# Substitutions in a minibinder against a Peronosporaceae gag domain protein

The target is a retrotransposon gag domain-containing protein from Peronosporaceae, or possibly one domain of it.

Target sequence: MLSALSPDGLHVTIAKFIQNELDAERGKVALLHQQGSQQTELLREQSAQQFELLRQQQAVATGLTHSRRRESLKIDIPKYKAADEDSLLRWFVELDDAIRARHIVNEQMQVAFAKSNLARRAKTWALGLKLHDPFVFGSLEVFKSLLRQTFEPPLAEFRALSELLKLKQGKRDVQSYIQ

Starting binder: SDELLERYPDAPLAPFYRNNLRRIEQLGETGLVSPDDVAALRRVAERAFRAYIEVEENEALPEAEYERRIDEIVATLKRLGDHIAEVEEMIRRM

Backbone model:
Amino acid sequence: MLSALSPDGLHVTIAKFIQNELDAERGKVALLHQQGSQQTELLREQSAQQFELLRQQQAVATGLTHSRRRESLKIDIPKYKAADEDSLLRWFVELDDAIRARHIVNEQMQVAFAKSNLARRAKTWALGLKLHDPFVFGSLEVFKSLLRQTFEPPLAEFRALSELLKLKQGKRDVQSYIQ
Amino acid sequence: SDELLERYPDAPLAPFYRNNLRRIEQLGETGLVSPDDVAALRRVAERAFRAYIEVEENEALPEAEYERRIDEIVATLKRLGDHIAEVEEMIRRM
């Protein structure tokens, strides 16, 4: 009967979702979660591969500056974990130096590089924000602003979400907010 | 309820958990999603957030196991968010 678009249809849809989640807890969907984790890992690998491919193309195009680039590319930066001993501002300096040395000009690739250098609580924070808004990190400056709001003061996580919404609103057409 | 948010308001996944709870509450406010279904959806969100807190409080976890467990939790939260969006769309079309 009619009724996928009815209260009974809503209940059936929700009940199926709930049952699927219960089955996952009993191990049936553990294989599917492993496939989903493998897909998430593949997306991370694809992002790293895109960055490396762009870097290789850049190296081919700028082969004449190879020696200068080789010296700069030997300097790895420590990952930012948001641990108590980590200095965010020092990490920004190292991050900026690495971005400059690697000649990463594309802002999306700058953000991808910066995200690849997060770990533990900081990496989980970035994943959580992307769950809320897949486009949350539109630029390196937005990324840095959100990191500072979250990890410098104790209450910044709520401010980071609010400021993210404010920054996205400031870049959007006013008419898109009517909906 | 919000006991987890009051104890862990600054946790990295707290904003997402709070947003899921808000959206689930709004589904119940429509009168079209039963209180039992609202409660069931909330339990999915709460279990995922509890699992997240347990991972963060376990300082002895190796990095690979930390990442594996976080990936599972994030996948659950994404499935929940996508499901909420599906229900919201069904209501909009009603």

All structures and binding effects here are computed, and confirming them would take experiments.

## Step 1: L61T

L61T ranks about the same as the starting design, which remains the current lead. Leu61, in a binder loop, only grazes target Arg120. Thr61 hydrogen-bonds to that arginine through its backbone, which needs no particular side chain, while binder Phe16 loses contact with target His132. These changes may be minor or may offset each other.

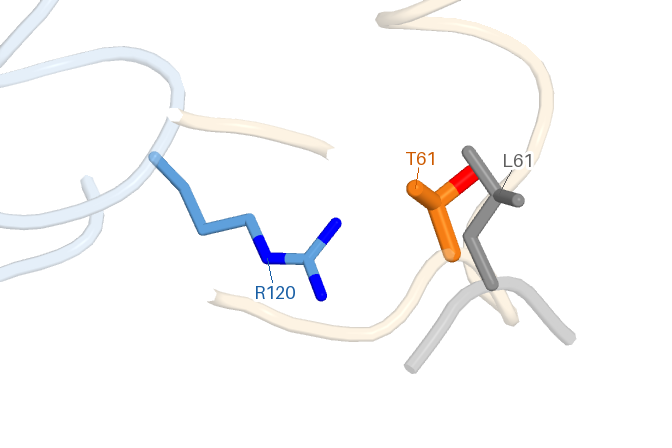
L61T near target Arg120, with the old side chain in gray, the new one in orange and the target in blue. These views use one predicted model apiece and draw its polar contacts as dashes; the text follows the consensus of the predictions, so the two can differ.

## Step 2: E67D

E67D is predicted to boost binding and becomes the current lead. On binder helix 4, both Glu67 and Asp67 form a salt bridge with target Lys123. Aspartate is one methylene shorter, so it may hold that pairing with less loss of flexibility, though the contacts alone don't explain the gain. Binder Phe16 again loses target His132.

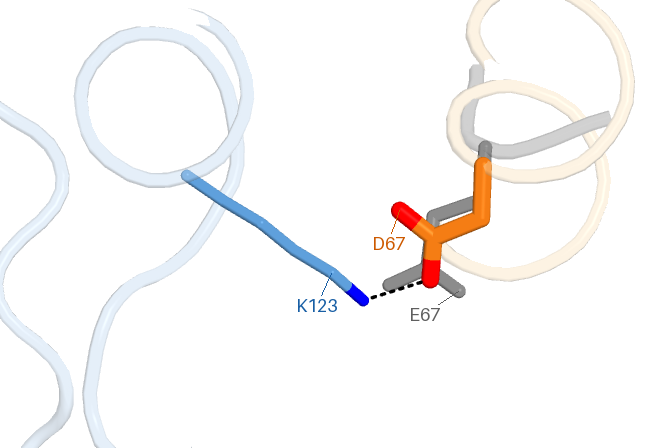
E67D beside target Lys123.

## Step 3: P12Y

Predicted affinity is lower with P12Y, so proline stays. In its binder loop, Pro12 nestles against target Arg121, Thr124 and Trp125. Tyrosine keeps the arginine and tryptophan but gives up Thr124, and binder Val44 separates from target Phe17. Proline's compact ring probably fits better here and may also stiffen the loop.

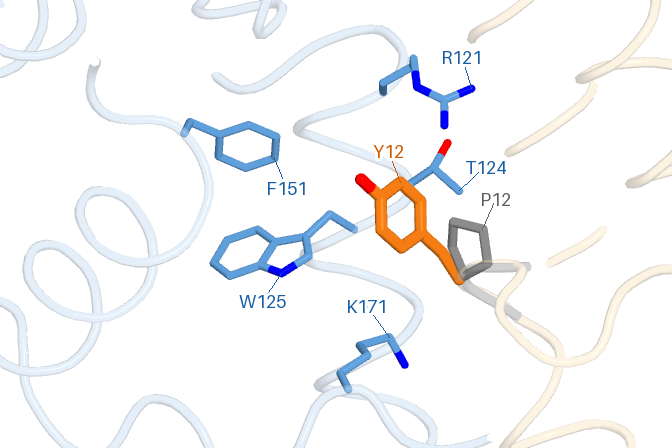
P12Y with target Arg121, Thr124, Trp125, Phe151 and Lys171, the old binder overlaid on the new pose.

## Step 4: F16P/L61Y/L80F

F16P/L61Y/L80F ranks better, and all three substitutions carry forward. On binder helix 2, Phe16 touches target Leu131, whereas Pro16 sits against target Gly128. Binder Tyr61 keeps the backbone hydrogen bond to target Arg120 that leucine makes in the E67D design. On helix 4, Phe80 takes over leucine's contact with target Phe17, bringing aromatic rings together.

Elsewhere, binder Leu77 reaches target Leu131, and binder Tyr66 loses a hydrogen bond to the backbone of target Arg121. Better nonpolar packing is a plausible explanation, but no single substitution can take the credit.

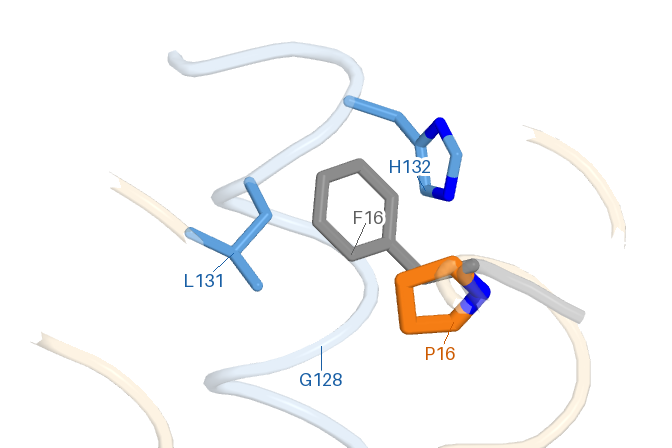
F16P with target Gly128, Leu131 and His132.

## Step 5: P16V

P16V brings a predicted gain and joins the current lead. Like proline, valine rests against target Gly128, where the absence of a side chain lets a compact group approach closely. Valine also restores a backbone NH, which may suit binder helix 2. The gain comes even though binder Arg47 loses its packing and salt bridge with target Glu25.

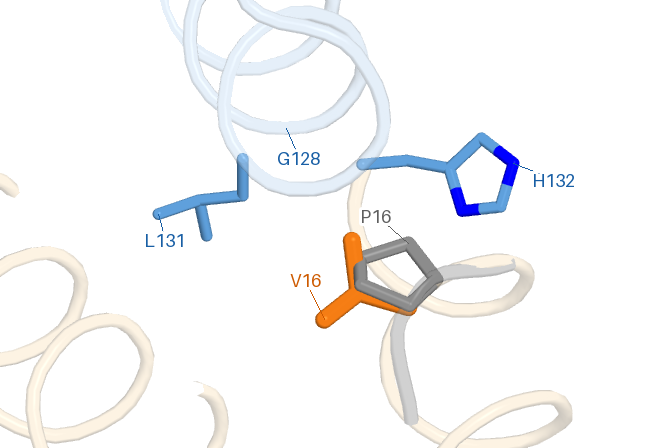
P16V with target Gly128, Leu131 and His132.

## Step 6: L13M

L13M ranks far worse and is dropped. Leu13, on binder helix 2, lies against target Thr124. Methionine keeps that contact and extends to target Gly128, so the contacts offer no obvious reason for the loss. Leucine's branched shape may fill this space better than a longer, more flexible chain.

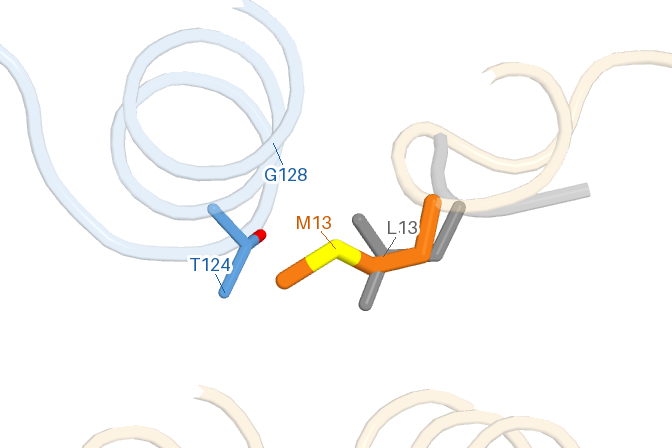
L13M beside target Thr124 and Gly128.

## Step 7: E63L/D67E/F80Y

E63L/D67E/F80Y is predicted to destabilize the complex severely, so the current lead stands. All three positions are on binder helix 4. Beforehand, Glu63 skims target Ala119 and Arg120, Asp67 pairs with target Lys123, and Phe80 meets target Phe17.

The variant cannot be placed reliably on the target, so its contacts are unknown. It removes a negative charge near an arginine, reverses the favorable substitution of step 2 and adds a hydroxyl at a nonpolar contact. Any of these could contribute.

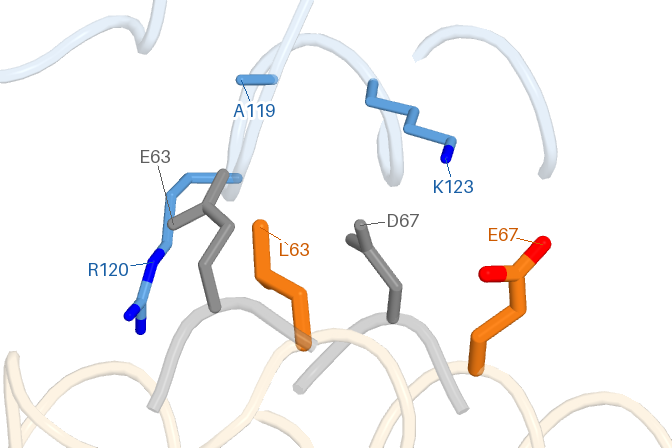
E63L and D67E with target Ala119, Arg120 and Lys123, the variant overlaid on the earlier design's pose.

## Step 8: L13T

A large predicted loss follows L13T, and leucine is retained. Threonine makes only marginal contact with target Thr124, and binder Tyr61 loses its backbone hydrogen bond to target Arg120. The shorter, more polar side chain probably leaves part of leucine's space empty.

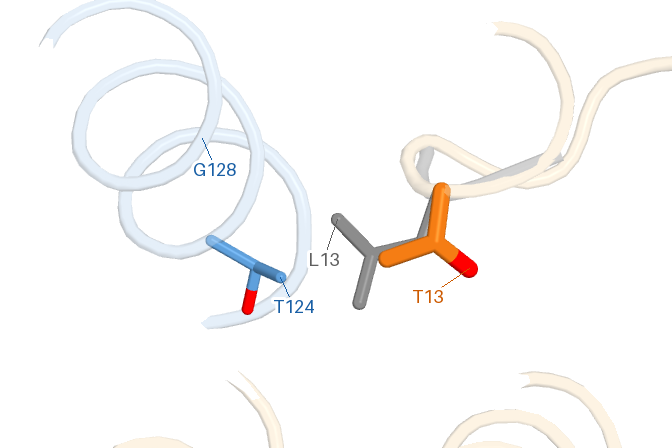
L13T beside target Thr124 and Gly128.

## Step 9: D37K

D37K is predicted to diminish binding sharply and is not kept. Asp37, on binder helix 3, hydrogen-bonds to target His11 and lies against both it and target Ile14. Lysine still touches His11 but makes no hydrogen bond, and the binder shifts on the target.

Binder Leu41, His83 and Met90 lose target Phe17, Ile14 and Thr13, respectively. Binder Val33 and Val87 pick up target Leu10, but binder Arg79 ends up near the like charge of target Lys28. Replacing a short hydrogen-bond acceptor with a long, positive chain seems to remove an anchor.

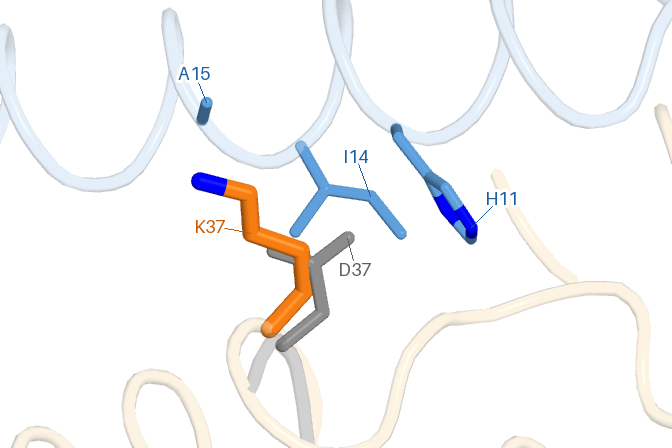
D37K with target His11, Ile14 and Ala15.

## Step 10: R93Q

R93Q leaves predicted affinity essentially unchanged, and the current lead keeps arginine. At the end of binder helix 4, either side chain leans on target Leu5. That contact probably uses the methylene groups they share, with little need for charge.

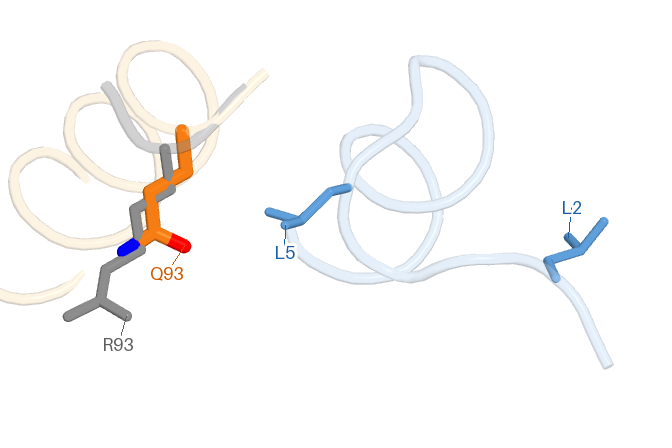
R93Q near target Leu2 and Leu5.

## Step 11: D37H/Y52T/H83W

D37H/Y52T/H83W ranks worse and is set aside. Binder His37 touches target Ala15 and Ile18 as well as His11 and Ile14, but lacks aspartate's hydrogen bond. Farther along helix 3, Thr52 scarcely reaches target Thr124, which tyrosine contacts. On binder helix 4, Trp83 meets the same target residues as histidine: Thr13, Ile14 and Phe17.

Binder Asp10 adds a backbone hydrogen bond to target Arg121, and binder Leu41 and Arg47 reach target Ile18 and Glu25, respectively. The losses at His11 and Thr124 may outweigh these additions, although the substitutions' effects cannot be separated.

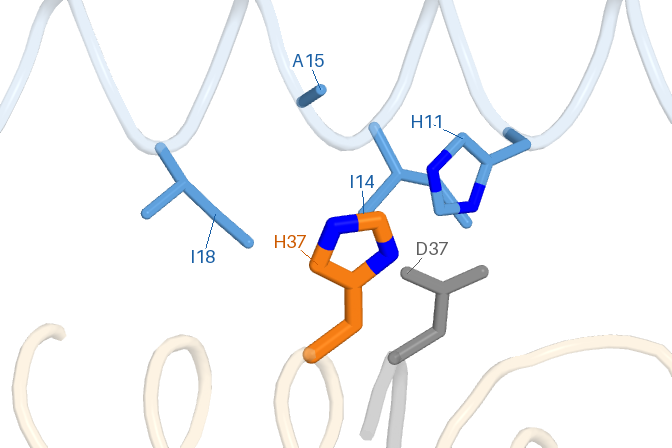
D37H with target His11, Ile14, Ala15 and Ile18.

## Step 12: L13Q

With L13Q, predicted affinity is far lower, so leucine stays. Glutamine keeps the contact with target Thr124 and hydrogen-bonds to its backbone. However, that threonine loses its contact with binder Pro12 and its hydrogen bond with binder Tyr66, while binder Val74 leaves target Leu131.

Tyr66 now bonds to the backbone of target Arg121, binder Asn19 touches target His132, and binder Arg47 regains its salt bridge with target Glu25. These gains apparently cannot pay for placing a polar amide in a closely packed spot.

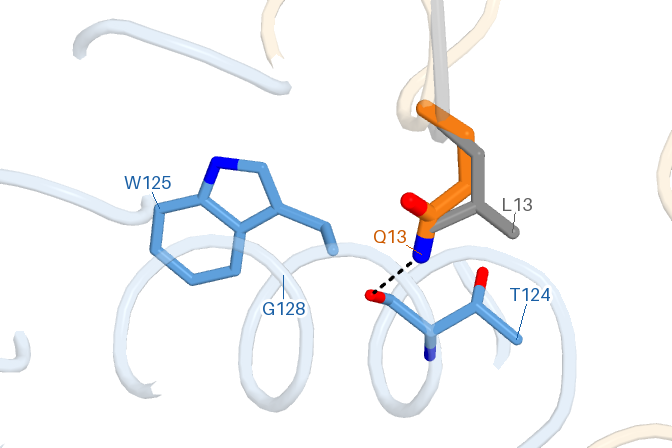
L13Q with target Thr124, Trp125 and Gly128.

## Step 13: D71F/V74R/V87M

D71F/V74R/V87M ranks far below the current lead and is discarded. Before these changes to binder helix 4, Asp71 brushes target Leu127, Val74 sits against target Leu127 and Leu131, and Val87 contacts target Ile14. The variant's modelled position is too uncertain to assign new contacts. A charged arginine facing leucines is a reasonable suspect, but the added bulk at either other position could also matter.

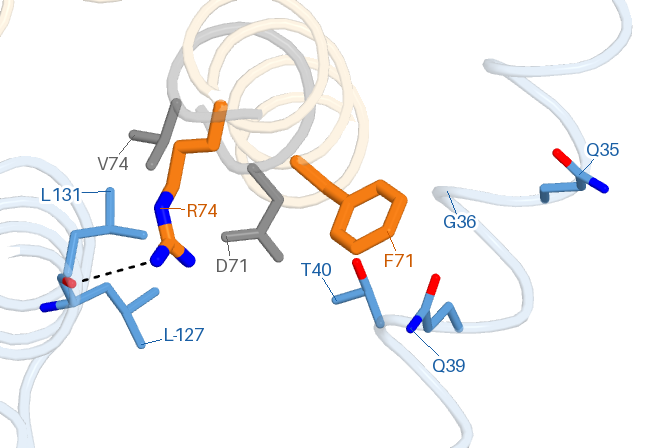
V74R and D71F with target Gln35, Gly36, Gln39, Thr40, Leu127 and Leu131.

## Step 14: H83A

H83A is predicted to be roughly neutral, and the current lead is unchanged. Binder His83 spans target Thr13, Ile14 and Phe17, while alanine reaches only Phe17. Binder Glu86 now touches Thr13 and binder Met90 reaches target Gly9, so neighbors may compensate for the missing ring.

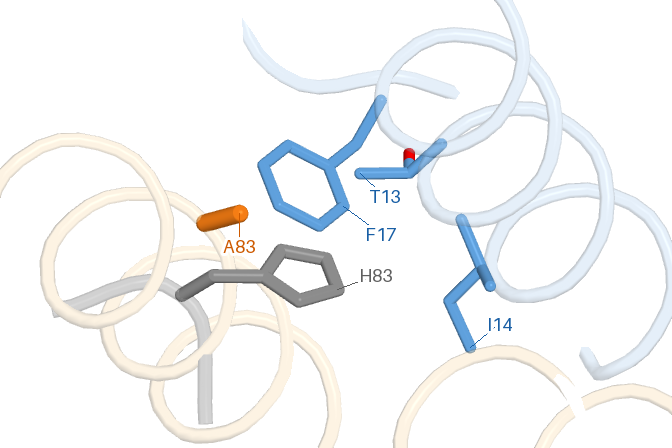
H83A with target Thr13, Ile14 and Phe17.

## Step 15: D37F

D37F is predicted to destabilize the complex greatly, so aspartate remains. Phenylalanine contacts target Leu10 and Ile14 but abandons His11, and the binder moves. Binder Ala40, Leu41 and His83 lose target Ile18, Phe17 and Ile14, respectively, while binder Glu63 gains a salt bridge with target Lys79. As with lysine, the result suggests that the His11 hydrogen bond helps align the surrounding packing.

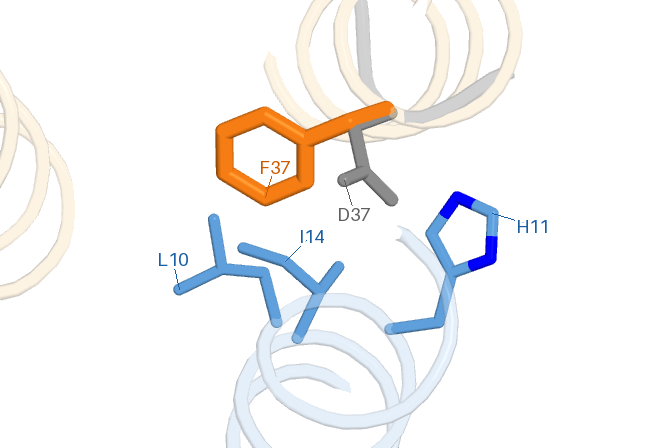
D37F with target Leu10, His11 and Ile14, the old binder overlaid on the new pose.

## The resulting design

The best design comes from step 5. It carries F16V/L61Y/E67D/L80F relative to the start, ranks far better than it, and has a confidently predicted interface.

Final binder: SDELLERYPDAPLAPVYRNNLRRIEQLGETGLVSPDDVAALRRVAERAFRAYIEVEENEAYPEAEYDRRIDEIVATLKRFGDHIAEVEEMIRRM

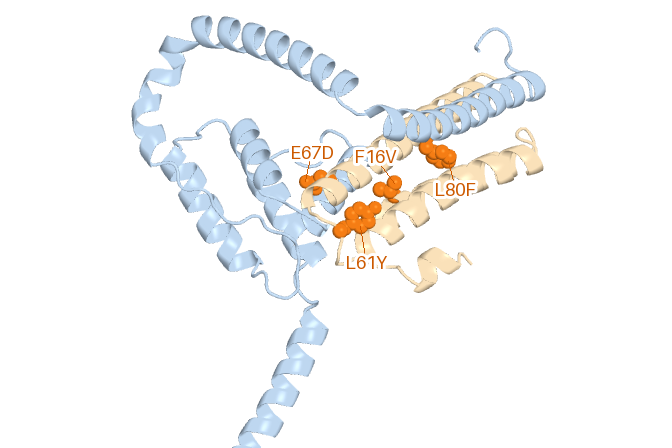
The final complex, with the target in pale blue, the binder in pale orange and the side chains that differ from the start as orange spheres.

## What this target wants from a binder

The predictions favor a binder that covers two helical patches. On the patch around target Thr124 and Gly128, shape appears to matter most. Binder position 13 prefers leucine by a wide margin over methionine, threonine or glutamine. Position 12 prefers proline to tyrosine, and position 16 prefers valine to proline. Nearby, aspartate at binder position 67 is favored over glutamate as the partner of target Lys123. Binder Tyr52, Tyr66, Ile70 and Val74 also line this patch, though none is tested alone.

On the patch around target His11, Ile14 and Phe17, the predictions favor binder Asp37 and its hydrogen bond, surrounded by nonpolar residues such as Leu41, Phe80, Val87 and Met90. Binder Phe80 and Tyr61 are supported only as part of a combination.

Binder positions 61, 83 and 93 look more forgiving, accepting threonine, alanine and glutamine, respectively. The predictions argue against replacing Leu13, putting lysine or phenylalanine at position 37, or assuming that extra contacts will raise affinity.